The target is the OmpA-like domain of outer membrane protein A from Shigella flexneri.

Target sequence: VQTKHFTLKSDVLFNFNKATLKPEGQAALDQLYSQLSNLDPKDGSVVVLGYTDRIGSDAYNQGLSERRAQSVVDYLISKGIPADKISARGMGESNPVTGNTCDNVKQRAALIDCLAPDRRVEIEVKGIK

Starting antibody Fv, with VH and VL each numbered sequentially: VH: QVQLVQSGAEVKKPGASVKVSCKAFGYTSTSSNMHWVRQAPGQGLEWVGWIAPKKDYTNYAQKFQGRVTMTRDTSISTAYMELSRLRSDDTAVYYCARGRFFRNSLYIWGQGTMVTVSS VL: DIQMTQSPSSVSASVGDRVTIACRASESIGNNLNWYQQRPGKAPQLLIYAYSKRPSGVPSRFSGSGSGTDFTLTINSLQPEDFATYYCQQNNWKHYTFGGGTKLEIK

The two are predicted to dock like this:
């Protein structure tokens, strides 16, 4: 079993508070699909995990992250990834990449910029040769 | 290895429907989308669509939306393509084909099913 | 949908010749281009995937090149079994499309 991980910035994929893919988001996913098309496993699975930063309520962030992950899944299915082998999961604001490094940032605009790495979609691909 | 075997030739009148079957034999036959491609006599290849291996997810070429239905029966490893409201220009050989898991480069093809639509 | 234009529509050549066949996409498809060979009365067979990669069992005289919108299939030192029709196909955009085909005939 081989496992590969991909991370895509949500700001590339989506407009603020939206789950509809932007054109440059589609282009980024086209590049990822091209990399997946080079793989030749007999079987496998794909899990798309949506993440937000900590700004906003837990419930709102959970919902947004789920809808964003599903938008990515739907796009990859449309490219030809088998629907039975790909799934979406919203993770809300959990597992922040920034940890506590933005804790002392007081200005809201600077905080939003500091937390950018937490706003992401992670894609885990498992293949069986 | 994997082999795809299709149902036999069909002769239909305009306005009828046809349902072509494609049975998969061999290891790992359900891990990728099943594609359908047709070829009118003396003409090129035309992609009709695909169906997911186990879920009811389909993707049809725009030309066939509303006339084609792809289904499958996983218990017998068989995919189906039904084309309705047949016209004479639907006369073609219909192929099923598939790739590997991520790759939809069609490396396994059925033998083809001739469907003739004539009055 | 993405249009795939193949040229030439036919070519005559002799055993031992080198032949090139062109395929142009109406917009960029990245590396997601396939080539198929179809002998008369037979189902197509995959010849090249991911624009330049050969599946196991395809002879090395077949090679693919190009990128983006412009792609080429090259057949070196033609053999008698290579006289067939060749199709390109994009699998980048969700509605896959084929080129019109190139018939390779013996001179």
């Amino acid at each position: 079993v081989q496992t590969k991980h991909f991370t895509l910035k949500s700001d590339v994929l989506f407009n603020f508070n939206k789950a509809t893919l932007k054109p440059e988001g589609q282009a980024a996913l086209d590049q990822l699909y091209s990399q997946l098309s080079n793989l030749d496993p007999k079987d496998g699975s794909v899990v798309v995990l949506g993440y937000t930063d900590r700004i906003g309520s837990d419930a709102y962030n959970q919902g947004l992250s789920e809808r964003r992950a599903q938008s990515v899944v739907d796009y990859l299915i449309s490219k030809g990834i088998p629907a039975d082998k790909i799934s979406a999961r919203g993770m809300g604001e959990s597992n922040p990449v920034t940890g506590n490094t933005c804790d002392n940032v007081k200005q809201r605009a600077a905080l939003i910029d500091c937390l950018a790495p937490d706003r992401r979609v992670e894609i885990e691909v498992k293949g069986i040769k | 290895q994997v082999q795809l075997v299709q149902s036999g030739a069909e002769v239909k009148k305009p306005g009828a429907s046809v349902k072509v079957s494609c049975k998969a034999f061999g290891y790992t036959s359900t891990s990728s989308n099943m594609h359908w491609v047709r070829q009118a006599p003396g003409q090129g290849l035309e992609w009709v669509g695909w169906i997911a291996p186990k879920k009811d997810y389909t993707n049809y070429a725009q030309k066939f939306q509303g006339r084609v239905t792809m289904t499958r029966d996983t218990s017998i490893s068989t995919a189906y393509m039904e084309l309705s409201r047949l016209r004479s220009d639907d006369t073609a050989v219909y192929y099923c084909a598939r790739g590997r898991f991520f790759r939809n480069s069609l490396y396994i093809w059925g033998q083809g099913t001739m469907v003739t639509v004539s009055s | 949908d993405i249009q795939m234009t193949q040229s030439p529509s036919s070519v005559s050549a002799s055993v031992g010749d080198r032949v090139t066949i062109a395929c142009r996409a109406s917009e960029s498809i990245g590396n997601n281009l396939n080539w198929y060979q179809q002998r008369p009365g037979k189902a197509p067979q995959l010849l090249i995937y991911a624009y330049s990669k050969r599946p196991s069992g395809v002879p090395s005289r077949f090679s693919g090149s190009g990128s983006g919108t412009d792609f080429t299939l090259t057949i070196n030192s033609l053999q008698p079994e290579d006289f067939a029709t060749y199709y390109c196909q994009q699998n980048n955009w969700k509605h896959y499309t084929f080129g019109g085909g190139t018939k390779l005939e013996i001179k």

All structures and changes in binding described here are computational predictions, unconfirmed by measurement.

## Design 1: VH 57 and VL 94

We change VH tyrosine 57 to methionine and VL lysine 94 to glutamine. The tyrosine, in CDR-H2, rests against target Ile77 and Ala83, and the lysine, in CDR-L3, against target Ser78.

The model suggests that the pair leaves affinity far lower than before. The complex cannot be placed reliably, so there are no new contacts to explain the loss. The starting sequence remains the working design.

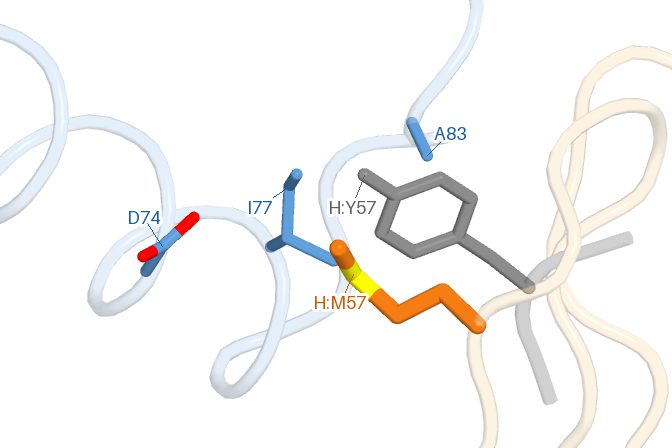
VH tyrosine 57 (gray, the old side chain) to methionine (orange, the new), with target Asp74, Ile77 and Ala83 in blue. Each close-up shows one of several predicted models, with close polar atoms joined by dashes; a bond that most other predictions lack is treated as absent in the text.

## Design 2: VL 32 and VL 94

Consider VL asparagine 32 to glutamine, with VL lysine 94 to serine. The asparagine, in CDR-L1, touches target Tyr33, and the lysine touches target Ser78.

Relative to the working design, predicted affinity is lowered. The serine still meets Ser78, but the glutamine exchanges packing on Tyr33 for a hydrogen bond to target Ser37. A longer polar side chain may suit this helix poorly.

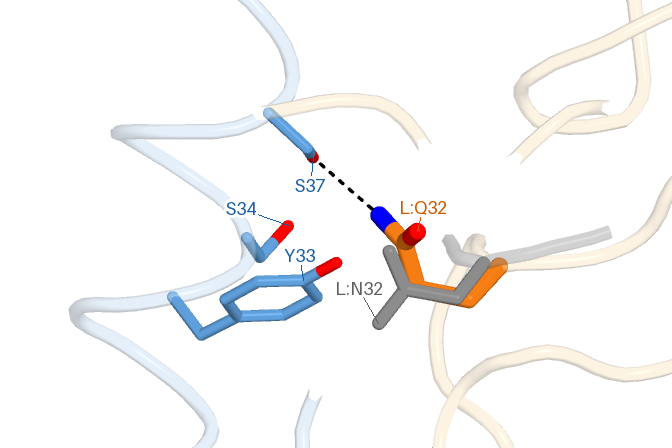
VL asparagine 32 to glutamine, beside target Tyr33, Ser34 and Ser37.

## Design 3: VH 103 and VL 30

Next come VH arginine 103 to serine and VL glycine 30 to leucine. The arginine, in CDR-H3, forms a salt bridge with target Asp40, while the glycine, in CDR-L1, has no lasting contact.

For this variant, computed affinity improves, and both substitutions are kept. The serine gives up the bridge and settles against target Ser37. The leucine reaches target Asp30, Gln31 and Ser34. Covering more of the helix plausibly outweighs the lost charge pair, though neither substitution can be credited alone.

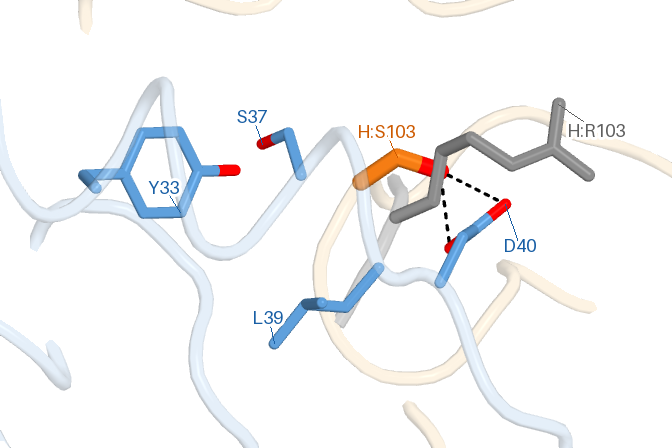
VH arginine 103 to serine, with target Tyr33, Ser37, Leu39 and Asp40.

## Design 4: VL 32 and VL 92

We take VL asparagine 32 to valine and VL asparagine 92 to phenylalanine. The first now only grazes target Tyr33, Ser34 and Ser37. The second, in CDR-L3, hydrogen-bonds through its backbone to target Lys79.

The pair is expected to raise affinity and joins the working design. The valine fits against those same helix residues. The phenylalanine keeps the backbone bond and lies against target Asp30 and Tyr33. Nonpolar side chains probably cover this helix face better than amides, which are costly to strip of water.

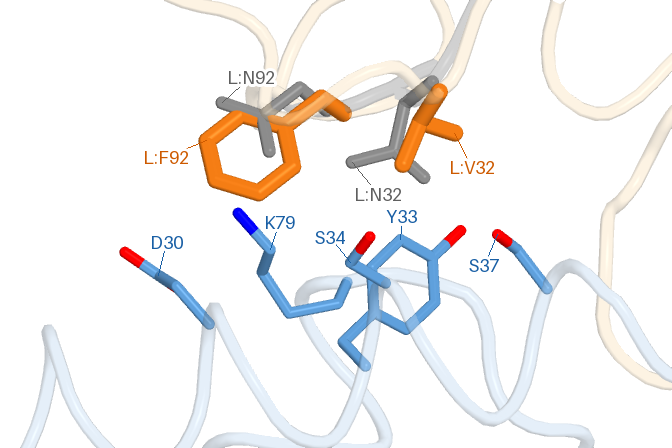
VL asparagine 32 to valine and asparagine 92 to phenylalanine, with target Asp30, Tyr33, Ser34, Ser37 and Lys79.

## Design 5: VH 34 and VL 55

The substitutions are VH methionine 34 to leucine, in CDR-H1, and VL proline 55 to glutamine, in CDR-L2. Neither original residue touches the target consistently.

Our model suggests that they hardly affect recognition, and they are not kept. Both new residues also stay off the target, which probably explains the result.

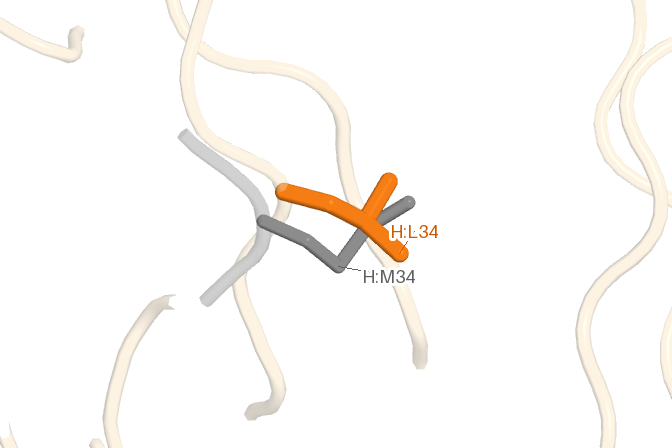
VH methionine 34 to leucine, with no target residue near enough to draw.

## Design 6: VH 101 and VL 91

Now we change VH phenylalanine 101 to leucine and VL asparagine 91 to threonine. The CDR-H3 ring spans target Pro41, Asp43, Gly44, Pro82 and Lys85. The asparagine's backbone bonds to target Tyr33.

The prediction, in summary, is a slight improvement, and both are carried forward. The threonine preserves the bond. The leucine covers less surface, but the backbones of VH Leu101, Phe102 and Ser103 now hydrogen-bond to target Asp40. Better seating of the loop may account for the gain.

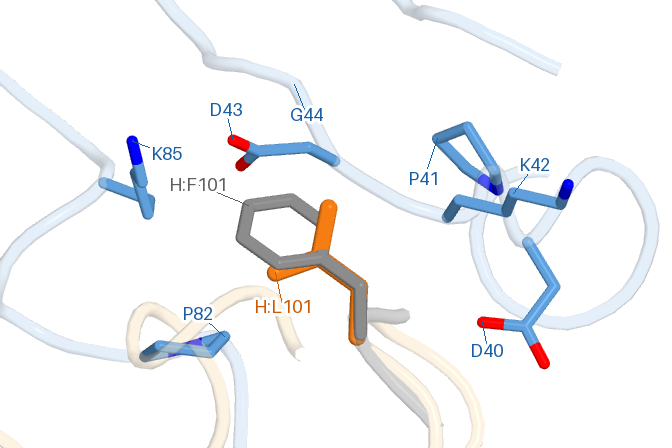
VH phenylalanine 101 to leucine, with target Asp40 through Gly44, Pro82 and Lys85.

## Design 7: VH 103 and VL 92

This design takes VH serine 103 to tyrosine and VL phenylalanine 92 to tyrosine. The serine touches target Ser37 and bonds to Asp40. The phenylalanine lies against target Asp30, Tyr33 and Lys79.

The model puts affinity far lower than before. VL Tyr92 bonds to Asp30 but loses its packing on Tyr33 and Lys79. VH Tyr103 still reaches Ser37 and Asp40, while VH Arg100 loses packing and a hydrogen bond at Asp40. Crowding there, or the cost of burying a hydroxyl against the helix, could be responsible.

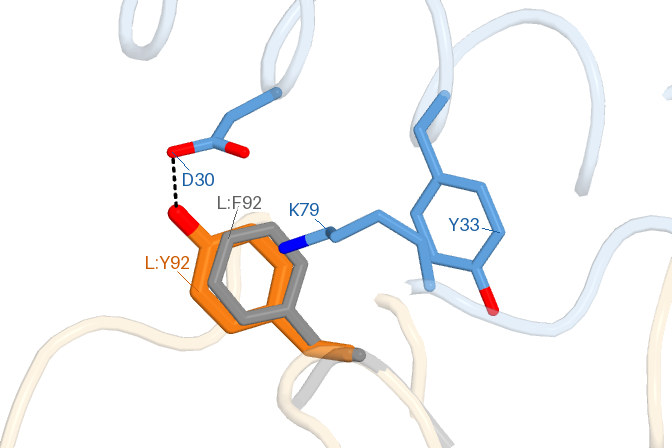
VL phenylalanine 92 to tyrosine, with target Asp30, Tyr33 and Lys79.

## Design 8: VH 53 and VH 101

Consider VH proline 53 to phenylalanine, with VH leucine 101 back to phenylalanine. The proline, in CDR-H2, touches target Asp84. The leucine meets target Pro41, Asp43 and Gly44, and its backbone bonds to Asp40.

Predicted affinity is neither appreciably raised nor lowered, so the working design stands. VH Phe53 makes a backbone bond to Asp84, and VH Phe101 regains target Pro82 and Lys85. Position 101 seems to accept either hydrophobic side chain.

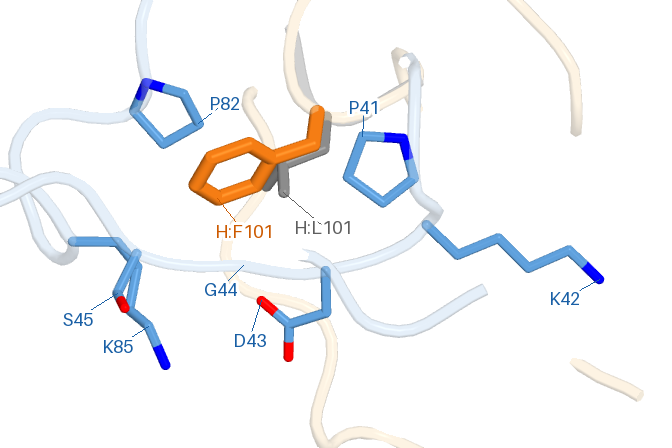
VH leucine 101 to phenylalanine, with target Pro41 through Ser45, Pro82 and Lys85.

## Design 9: VL 91 and VL 96

In CDR-L3, we change VL threonine 91 to tyrosine and VL tyrosine 96 to aspartate. The threonine's backbone bonds to target Tyr33, and VL Tyr96 bonds to the backbone of target Lys79.

For this variant, modelled affinity declines sharply. The new tyrosine rests on target Tyr33 and Ser37, but the aspartate makes no stable contact, and VH Lys54 and Lys55 lose their backbone bonds to target Asp84. Aspartate is probably too short to replace tyrosine, and the added ring may also shift the binder.

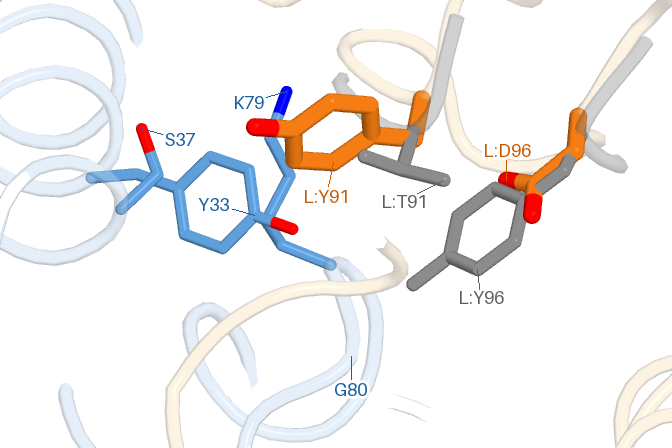
VL threonine 91 to tyrosine and tyrosine 96 to aspartate, with target Tyr33, Ser37, Lys79 and Gly80.

## Design 10: VL 32 and VL 94

Here we take VL valine 32 to proline and VL lysine 94 to alanine. The valine sits against target Tyr33, Ser34 and Ser37, while the lysine only brushes target Ser78.

The pair is expected to leave affinity about intact and is not adopted. Both new residues touch the same partners lightly. The lysine appears dispensable, and a compact nonpolar residue seems adequate at VL 32.

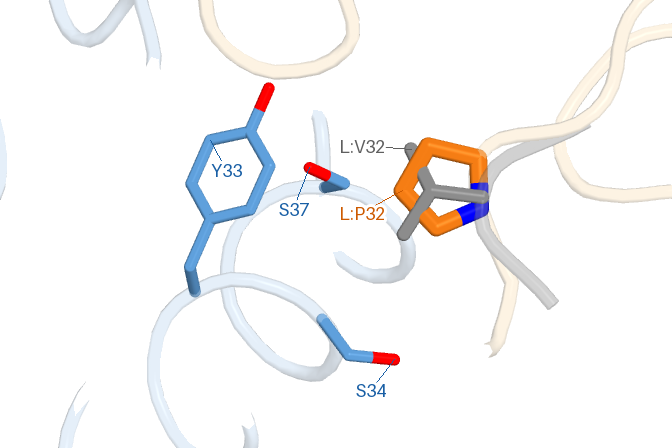
VL valine 32 to proline, with target Tyr33, Ser34 and Ser37.

## Design 11: VL 30 and VL 32

The substitutions are VL leucine 30 to glutamine and VL valine 32 to histidine. Together, the old residues cover the target helix at Asp30, Gln31, Tyr33, Ser34 and Ser37.

Our model suggests that the pair slightly hinders recognition. Both new side chains hydrogen-bond to Ser34, and the histidine also to Ser37, but position 30 no longer packs against Asp30 and Gln31. Bonds that merely replace those to water may not repay lost packing.

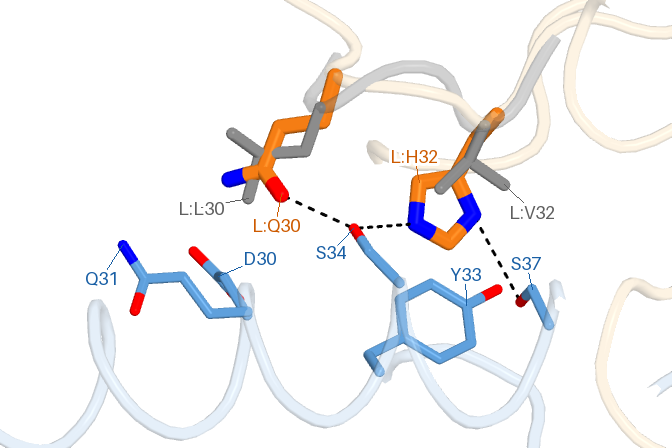
VL leucine 30 to glutamine and valine 32 to histidine, with target Asp30, Gln31, Tyr33, Ser34 and Ser37.

## Design 12: VH 53 and VH 100

We change VH proline 53 to lysine and VH arginine 100 to lysine. The proline touches target Asp84. The arginine holds target Asp40 by packing, a salt bridge and a hydrogen bond.

In sum, the predicted change is neutral, and neither is kept. Each lysine lies against the corresponding aspartate without forming a salt bridge. The arginine's bridge may be inessential, or new contacts, such as VH Ser31 bonding to Asp84, may compensate.

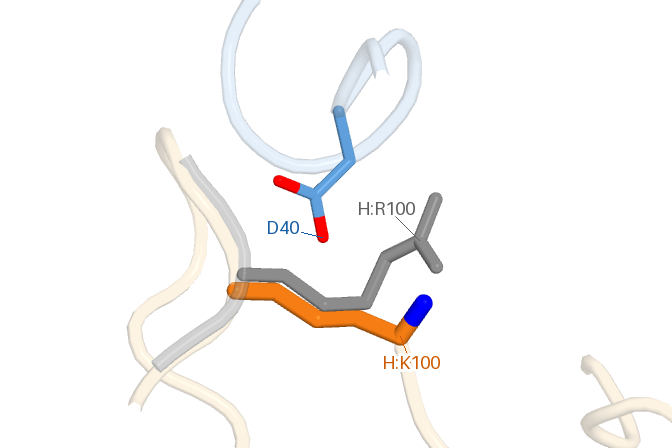
VH arginine 100 to lysine, beside target Asp40.

## Design 13: VH 53 and VH 104

Next are VH proline 53 to histidine and VH asparagine 104 to tryptophan. The proline meets target Asp84, and the asparagine, in CDR-H3, bonds to the backbone of target Gly80.

The model suggests that affinity ends up much lower than before. The histidine only skims Asp84. The tryptophan bonds to target Tyr33 and covers Gly80 and Pro82, while VH Asn33 and Trp50 lose their hold on Gly80. The bulky ring probably displaces its neighbours from this target loop.

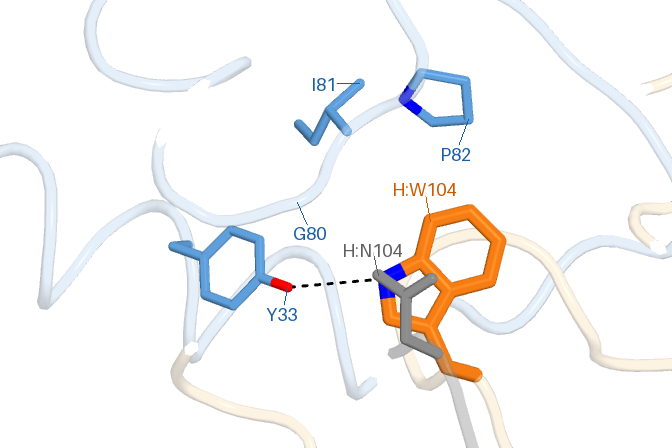
VH asparagine 104 to tryptophan, with target Tyr33, Gly80, Ile81 and Pro82.

## Design 14: VH 53 and VH 55

Consider VH proline 53 to glycine and VH lysine 55 to glycine. Both old residues touch target Asp84; the lysine also bonds to it through its backbone and meets target Ala83.

Relative to the working design, computed affinity is lowered. Neither glycine stays in contact, and VH Lys54 loses its backbone bond to Asp84. The glycines likely loosen CDR-H2 as well as removing its contact surface.

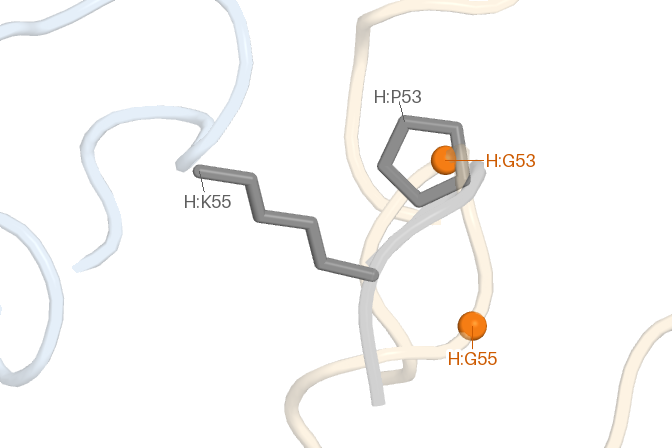
VH proline 53 to glycine and lysine 55 to glycine, with the old binder overlaid on the new pose and no target residue close enough to draw.

## Design 15: VH 56 and VL 93

We take VH aspartate 56 to arginine and VL tryptophan 93 to asparagine. The aspartate, in CDR-H2, has no persistent contact. The tryptophan, in CDR-L3, grazes target Tyr75 and Lys79.

For this variant, predicted affinity improves slightly, and both enter the working design. The arginine stays clear of the target and the asparagine only brushes Lys79, so the contacts do not explain the gain.

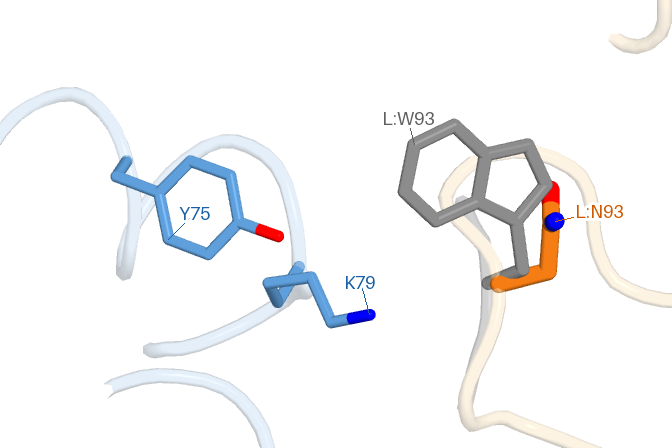
VL tryptophan 93 to asparagine, with target Tyr75 and Lys79.

## Design 16: VH 32 and VH 58

This design changes VH serine 32 to leucine and VH threonine 58 to lysine. The serine, in CDR-H1, lightly touches target Pro82. The threonine, in CDR-H2, has no regular target partner.

The pair is expected to lower affinity. The leucine touches Pro82 just as lightly and the lysine finds no partner, leaving the loss without an evident cause.

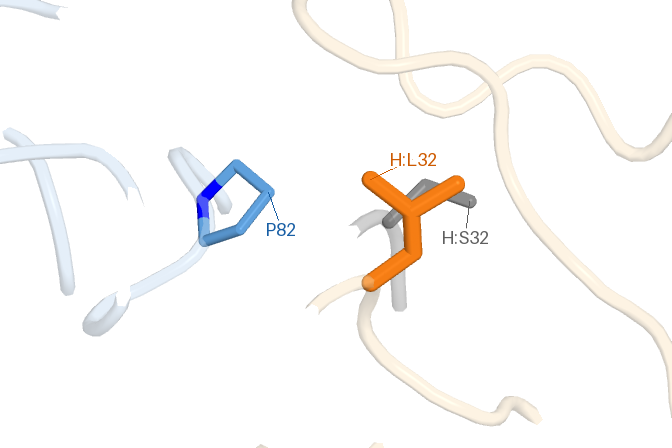
VH serine 32 to leucine, beside target Pro82.

## Design 17: VH 32 and VL 54

VH serine 32 to leucine is now paired with VL arginine 54 to leucine. The serine grazes target Pro82, and the arginine, in CDR-L2, makes no lasting contact.

Our model suggests that recognition is essentially unaffected, and neither is kept. VH Leu32 skims target Lys42 and Pro82, while VL Leu54 stays off the target. This points toward VH Lys58 as the liability in design 16, though it is never tested alone.

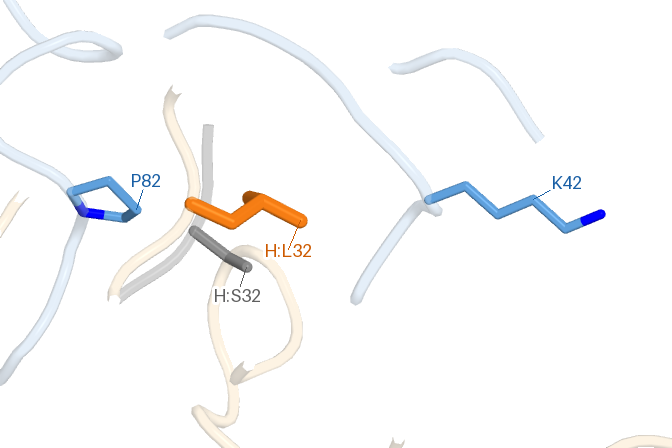
VH serine 32 to leucine, with target Lys42 and Pro82.

## What the target asks of a binder

The best overall is design 15, predicted to bind far better than the start. It carries VH Arg56, Leu101 and Ser103, and VL Leu30, Val32, Thr91, Phe92 and Asn93.

Final sequence: VH: QVQLVQSGAEVKKPGASVKVSCKAFGYTSTSSNMHWVRQAPGQGLEWVGWIAPKKRYTNYAQKFQGRVTMTRDTSISTAYMELSRLRSDDTAVYYCARGRLFSNSLYIWGQGTMVTVSS VL: DIQMTQSPSSVSASVGDRVTIACRASESILNVLNWYQQRPGKAPQLLIYAYSKRPSGVPSRFSGSGSGTDFTLTINSLQPEDFATYYCQQTFNKHYTFGGGTKLEIK

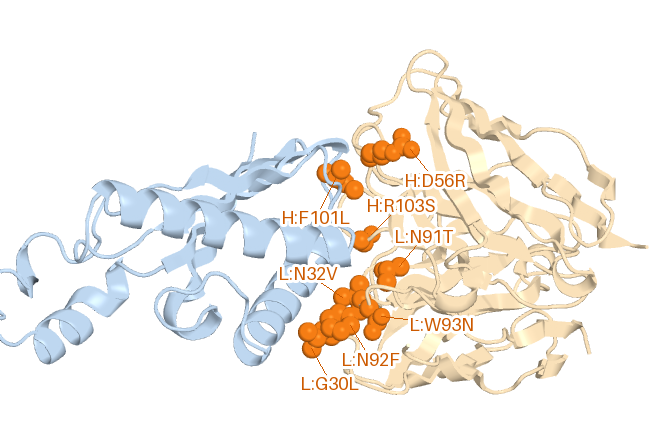
The final complex, with the target pale blue, the binder pale orange and side chains that differ from the start as orange spheres.

The predictions favor nonpolar cover for the target helix from Asp30 to Ser37: leucine at VL 30, a compact residue such as valine at VL 32, and phenylalanine at VL 92. In CDR-H3, they favor leucine or phenylalanine at VH 101 and a small serine at VH 103, with arginine or lysine at VH 100 beside target Asp40. VH Phe102, never varied, sits among target Leu36, Pro41, Val46, Ile81 and Val125.

Along target Ile77 to Asp84, the predictions favor keeping what is there. VL Tyr96 bonds to the backbone of target Lys79, VH Asn33 and Asn104 bond to that of target Gly80, and VH Tyr57 rests on target Ile77 and Ala83.

Because substitutions come in pairs, advice on single positions is inferred. With that caution, the predictions argue against bulky rings at VH 103, VH 104 and VL 91, aspartate at VL 96, paired glycines in CDR-H2, and trading helix packing for extra hydrogen bonds.